The target is a histidine-containing phosphotransfer protein from Salix.

Target sequence: MASTPLRQQLSIMRQSLFDEGIQDHEQVSYLETLENEDDPDFIENVFTLFLRDSTRYIDSIEKAFETSPVDYPIMERMMYGLKGSSASIGASKINVETNTLRNFFHDGDMESKASLQKLNAEHANFKEKLVVYVGVILSL

Starting minibinder sequence: MKEKLEKIIEKSLKNSPKEGRDEAIDRLVFYLKVIFKSDDEDKLEEVVYDIFDEFPDDEPKEKLFHKLYLYFAEEVEEPSKKKRR

All structures and binding outcomes described here were computed, not measured.

The first trial made the edit E41L in the starting design. The binder's Glu41, on helix 3, had formed a salt bridge with target Arg56 and a hydrogen bond to Tyr57, while lying close to the like charge of Asp53. What the variant did to predicted binding was reduce it sharply. It could not be placed reliably on the target, so its contacts were unknown. A purely hydrophobic side chain probably suited this charged, polar patch poorly, and the parent stayed.

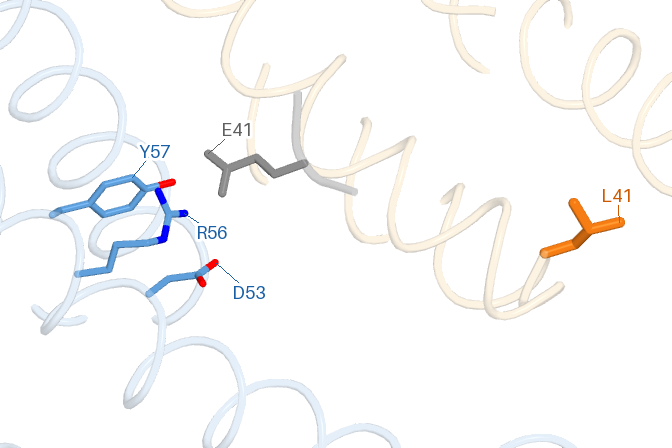
E41L overlaid on the parent's pose near target Asp53, Arg56 and Tyr57, with the old side chain gray, the new one orange and target residues blue. Here and below, any dashes link polar atoms that lie close in one sampled model; the text counts only contacts that most of the models share.

Next came K37E, at a binder loop lysine that had only grazed target Asn45. What this produced was much weaker predicted binding, again without a trustworthy pose. So faint a contact did not explain the loss, although reversing the charge may have upset the loop or the wider electrostatics. The edit was dropped.

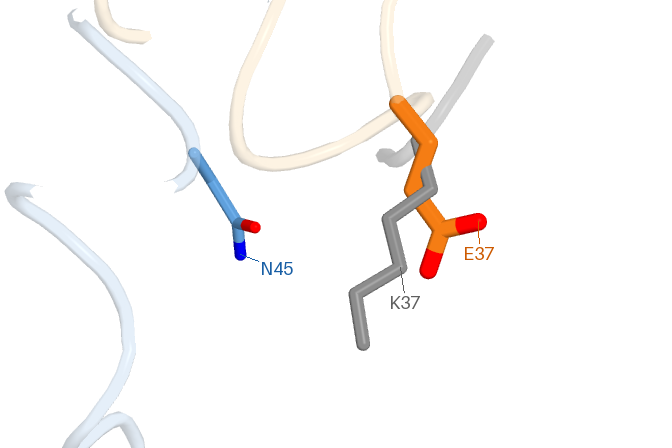
K37E overlaid on the parent's pose beside target Asn45.

The binder was then changed by K4Q on helix 1. Lys4 had hydrogen-bonded to the backbone of target Leu34, rested against Leu34, Asp39 and Phe42, and formed a salt bridge with Asp39. What followed was an enhancement of predicted binding. Gln4 kept the backbone bond and hydrogen-bonded to Asp39, while binder Lys7 gained a bond to the backbone of target Thr33. A neutral amide apparently served both partners well without needing a charge. This variant became the parent.

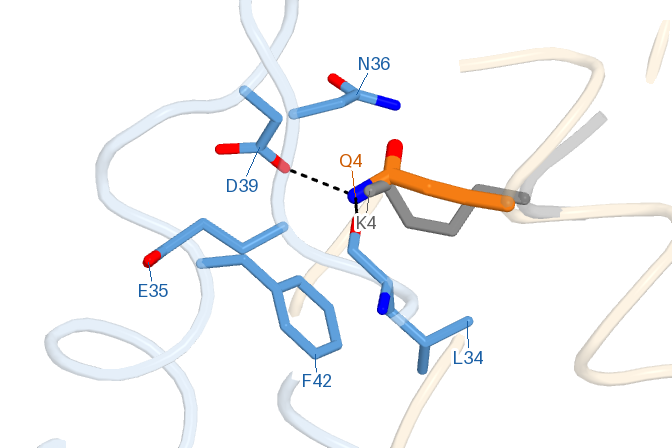
K4Q among target Leu34, Asn36, Asp39 and Phe42.

E41Q returned to the binder glutamate that had paired with target Arg56 and Tyr57. Introducing it gave no real shift in predicted binding. Gln41 only brushed Tyr57, and elsewhere binder Asp26 gained a hydrogen bond to target Tyr80. The salt bridge thus looked dispensable, perhaps because removing the charge also relieved repulsion from Asp53. Taken with the leucine result, this suggested that polarity mattered more than charge here. The parent was retained.

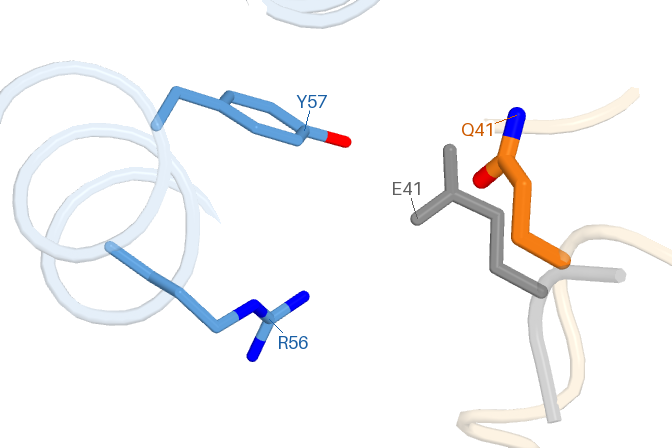
E41Q beside target Arg56 and Tyr57.

In E3N/E23K, the binder's Glu3 had made only glancing contact with target Asn36, whereas Glu23, on helix 2, had lain against Lys83 in a salt bridge. With both edits present, the binder's modelled hold loosened greatly. Asn3 found no lasting partner, and Lys23 scarcely reached Lys83. Turning an attractive charge pair into a repulsive one was the likelier cause, but neither edit was tested alone. Both were discarded.

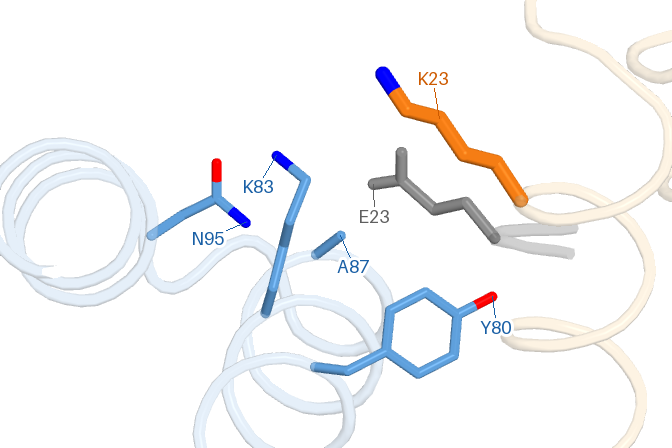
E23K near target Tyr80, Lys83, Ala87 and Asn95.

D22M/I35L altered both ends of the binder's helix 2, where Asp22 had rested on target Tyr80 and Ile35 had just reached Phe42. Relative to the parent, the variant improved predicted binding. Met22 still lay on Tyr80, and Leu35 now packed against Phe42. Binder Glu41 took over a salt bridge to target Arg52 from binder Asp39, while binder Lys7 lost its bond to target Thr33 and binder Tyr31 its contact with target Tyr30. Better hydrophobic contact with the aromatic rings was a plausible reason, though the credit could not be divided. The pair was carried forward.

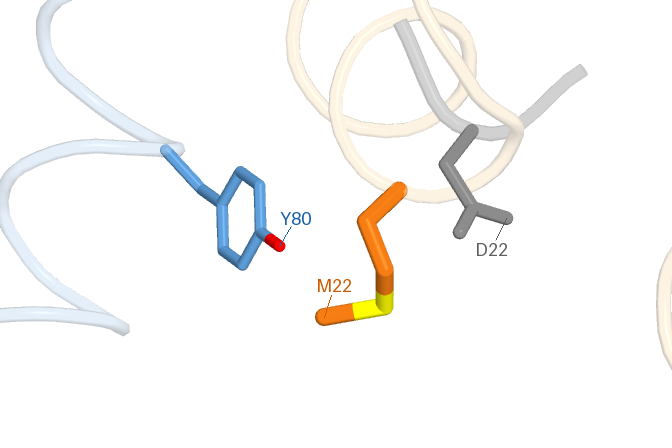
D22M against target Tyr80.

F30H changed a helix 2 phenylalanine that had nestled among target Val46, Leu49, Phe50, Ser85, Ser88 and Ile89. It left predicted binding essentially unaltered. His30 kept much of the packing, lost Ile89 and hydrogen-bonded to the backbone of Val46. Binder Lys7 regained its bond to target Thr33, and binder Glu23 picked up target Ala87 and Asn95. A flat ring of similar size seemed able to stand in, with polar contacts perhaps offsetting its lower hydrophobicity. The parent kept Phe30.

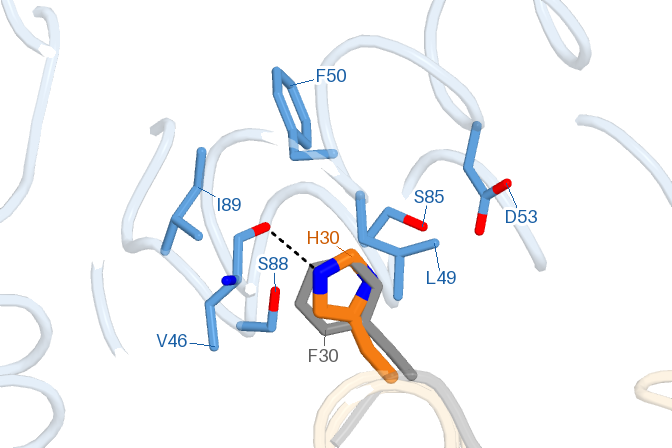
F30H among target Val46, Leu49, Phe50, Ser85, Ser88 and Ile89.

The binder was next changed by K7W/V34L. Lys7 had packed against target Leu34 and made a backbone hydrogen bond to Tyr30, while Val34 had sat among target Phe42, Asn45, Val46 and Leu49. A severe impairment of predicted binding followed. Trp7 merely rested on Tyr30, and the new leucine kept the valine's neighbours. Binder Gln4, Ile8 and Arg27 lost contacts with target Asp39, Leu34 and Ala87, respectively. Extra bulk at either position may have pushed the helices out of place, and neither edit was kept.

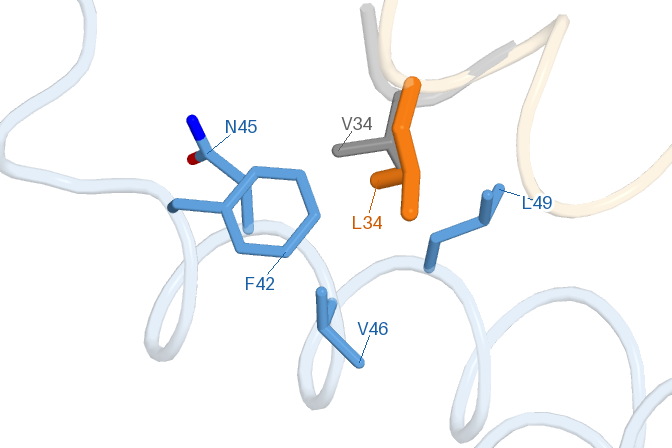
V34L among target Phe42, Asn45, Val46 and Leu49.

K7L edited the same binder lysine, beside target Tyr30 and Leu34, on its own. Introducing it brought no appreciable shift in computed binding. Leu7 reproduced both the backbone hydrogen bond and the packing, suggesting that the main chain and the aliphatic part of lysine had done the work. The parent was unchanged.

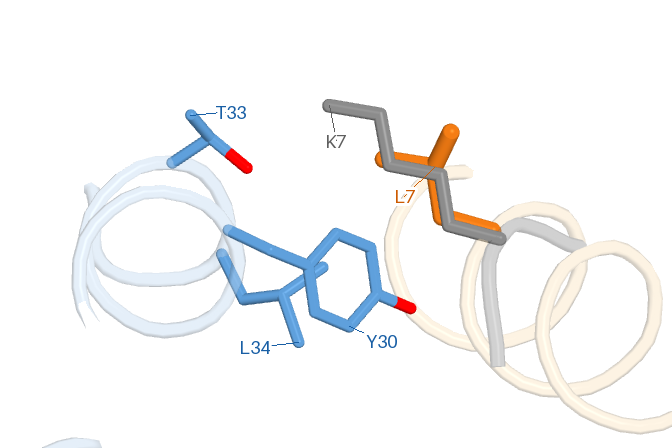
K7L beside target Tyr30, Thr33 and Leu34.

F30W enlarged the binder ring lodged between target Val46, Leu49, Phe50 and the serines at 85 and 88. With it present, the predicted hold on the target loosened drastically. Trp30 still touched those residues and added a hydrogen bond to Asp53, and binder Glu41 regained its salt bridge to target Arg56. The added contacts did not explain the decline, but the fused rings may have been too large to seat comfortably. The edit was set aside.

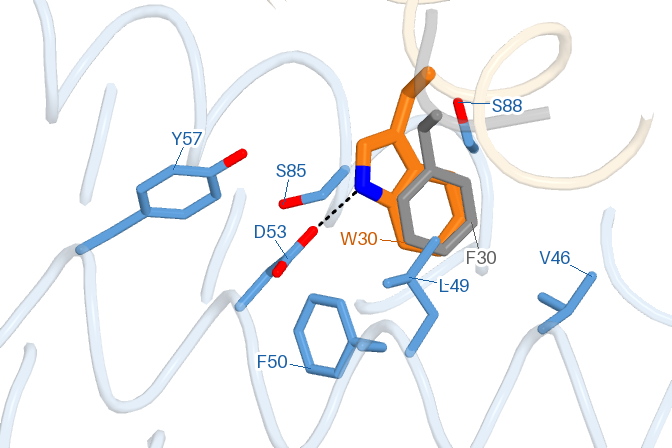
F30W among target Val46, Leu49, Phe50, Asp53, Ser85 and Ser88.

Q4H replaced the binder glutamine that had hydrogen-bonded to target Asp39 and the Leu34 backbone. The variant reduced predicted binding. His4 kept the backbone bond and packed against Leu34, but no longer engaged Asp39. The rigid ring probably could not reach both partners as the flexible lysine and glutamine had, so Gln4 stayed.

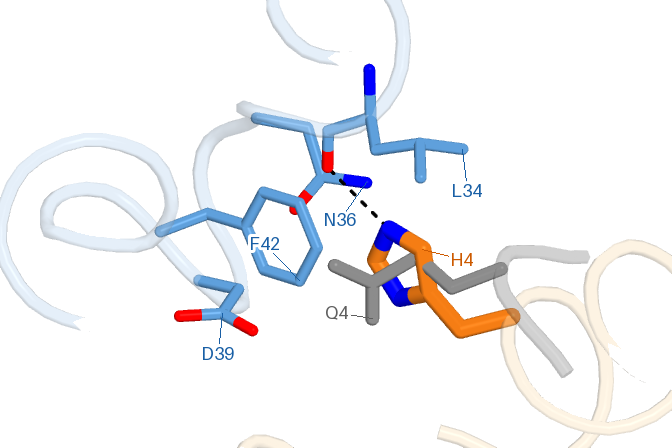
Q4H near target Leu34, Asn36, Asp39 and Phe42.

D26E lengthened a helix 2 aspartate that had formed a salt bridge with target Arg77. What it produced was tighter predicted binding. Glu26 preserved the bridge and also lay against Tyr80 and Gly81, while binder Arg27 gained contact with target Ser88. The extra methylene likely let the side chain cover the surface left open by the glycine. This became the new parent.

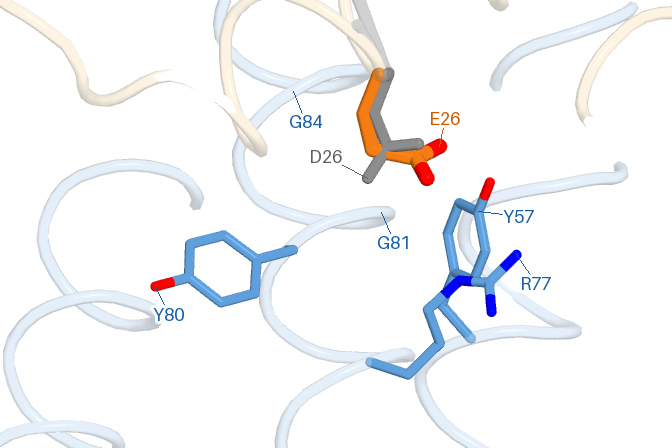
D26E near target Arg77, Tyr80 and Gly81.

The binder was then changed by I8V, shortening a helix 1 residue that had leaned on target Leu34. No net effect on predicted binding followed. Val8 only skimmed Tyr30 and Leu34, and binder Arg27 lost its contact with target Ser88. The isoleucine's packing seemed to have contributed little, and the parent stood.

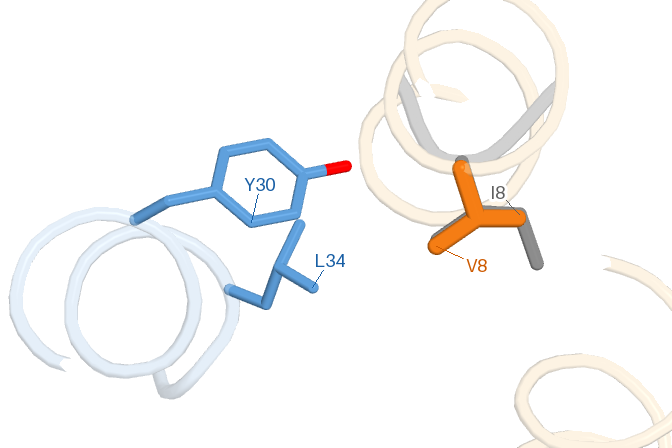
I8V beside target Tyr30 and Leu34.

F30L put an aliphatic side chain in place of the binder ring held by target Val46, Leu49, Phe50, Ser85 and Ser88. Introducing it gave a decline in predicted binding. Leu30 reached only Leu49 and Ser85, apparently leaving the pocket underfilled. Alongside the histidine and tryptophan results, this suggested that size and flatness counted for more than hydrophobicity alone. Phe30 remained.

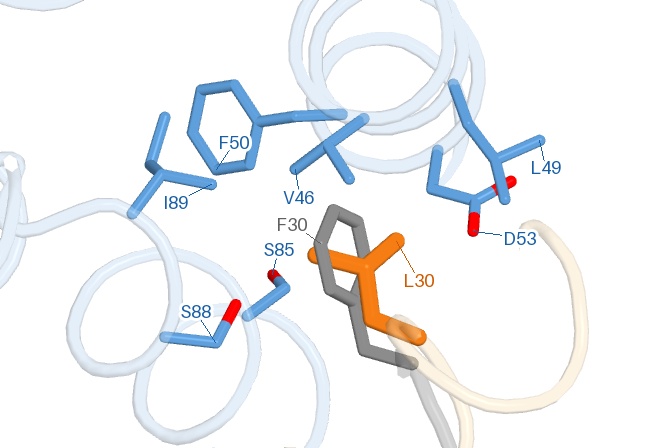
F30L among target Val46, Leu49, Phe50, Ser85 and Ser88.

K7R revisited the binder lysine next to target Tyr30 and Leu34. With arginine present, the modelled grip held about steady. Arg7 retained the old contacts and added hydrogen bonds to both the backbone and side chain of Thr33. These bought no clear benefit, possibly because water could satisfy the same groups. The parent kept Lys7.

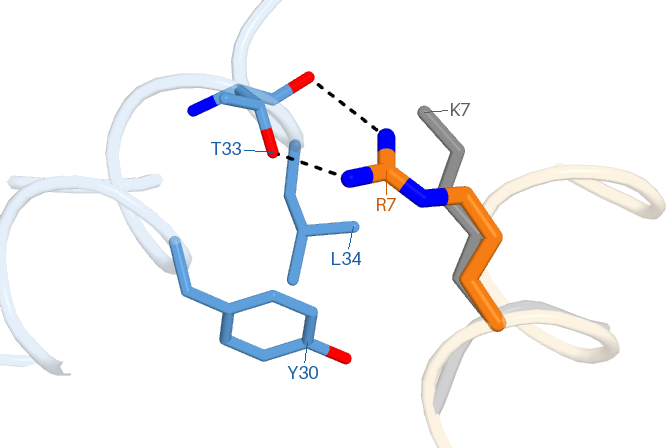
K7R beside target Tyr30, Thr33 and Leu34.

K11Q changed a helix 1 lysine that had rested on target Tyr30. The variant improved predicted binding. Gln11 stayed on Tyr30 and added a hydrogen bond to Gln27. Binder Arg27 gained contact with target Gly84, while binder Ile8 lost touch with target Leu34. The amide probably helped by finding a polar partner without giving up the packing, and the edit was kept.

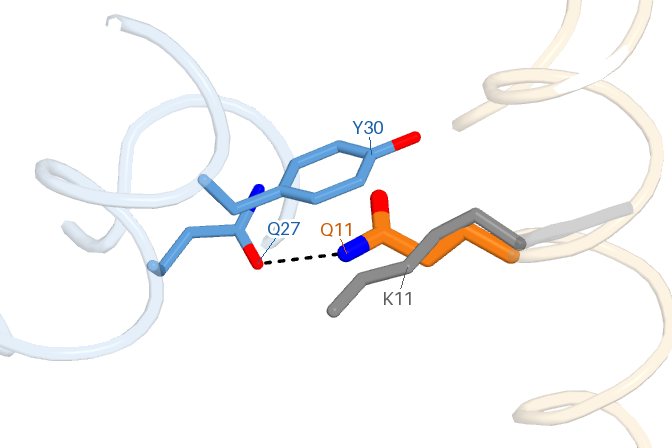
K11Q beside target Gln27 and Tyr30.

The best design overall carried K4Q/K11Q/D22M/D26E/I35L. It was predicted to bind far better than the start, with a confidently modelled interface.

Final sequence: MKEQLEKIIEQSLKNSPKEGRMEAIERLVFYLKVLFKSDDEDKLEEVVYDIFDEFPDDEPKEKLFHKLYLYFAEEVEEPSKKKRR

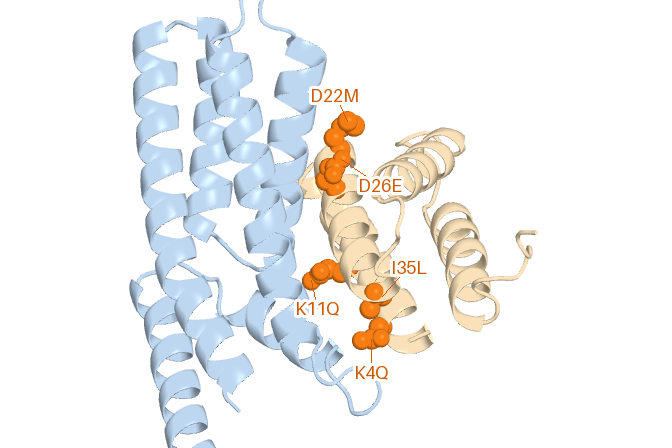
The final complex, with the target pale blue, the binder pale orange and side chains differing from the start shown as orange spheres.

For this target, the predictions favored an interface centred on binder helix 2, with a single aromatic ring at position 30 in the pocket around target Val46, Leu49 and Phe50. Phenylalanine or histidine fitted, whereas leucine seemed too small and tryptophan too large. Nearby, binder Val34 packed against target Phe42, Asn45, Val46 and Leu49, Lys33 paired with target Asp53, and Arg27 and Tyr31 engaged target Ser88. Binder Met22 and Leu35, on target Tyr80 and Phe42, were favored as a pair. Glutamate was preferred at position 26, where it packed against target Tyr80 and Gly81, although its bridge to Arg77 was absent from the final model.

On helix 1, the predictions favored glutamine at position 4, bonding to target Asp39 and the Leu34 backbone, and at position 11, bonding to target Gln27. Position 7 accepted lysine, leucine or arginine, and position 8 tolerated valine. On helix 3, position 41 did best with a polar side chain. The predictions argued against leucine at 41, histidine at 4 and glutamate at 37. They also cautioned against a positive charge at 23, facing target Lys83, and extra bulk at 7 and 34, although those changes were tested only in combination.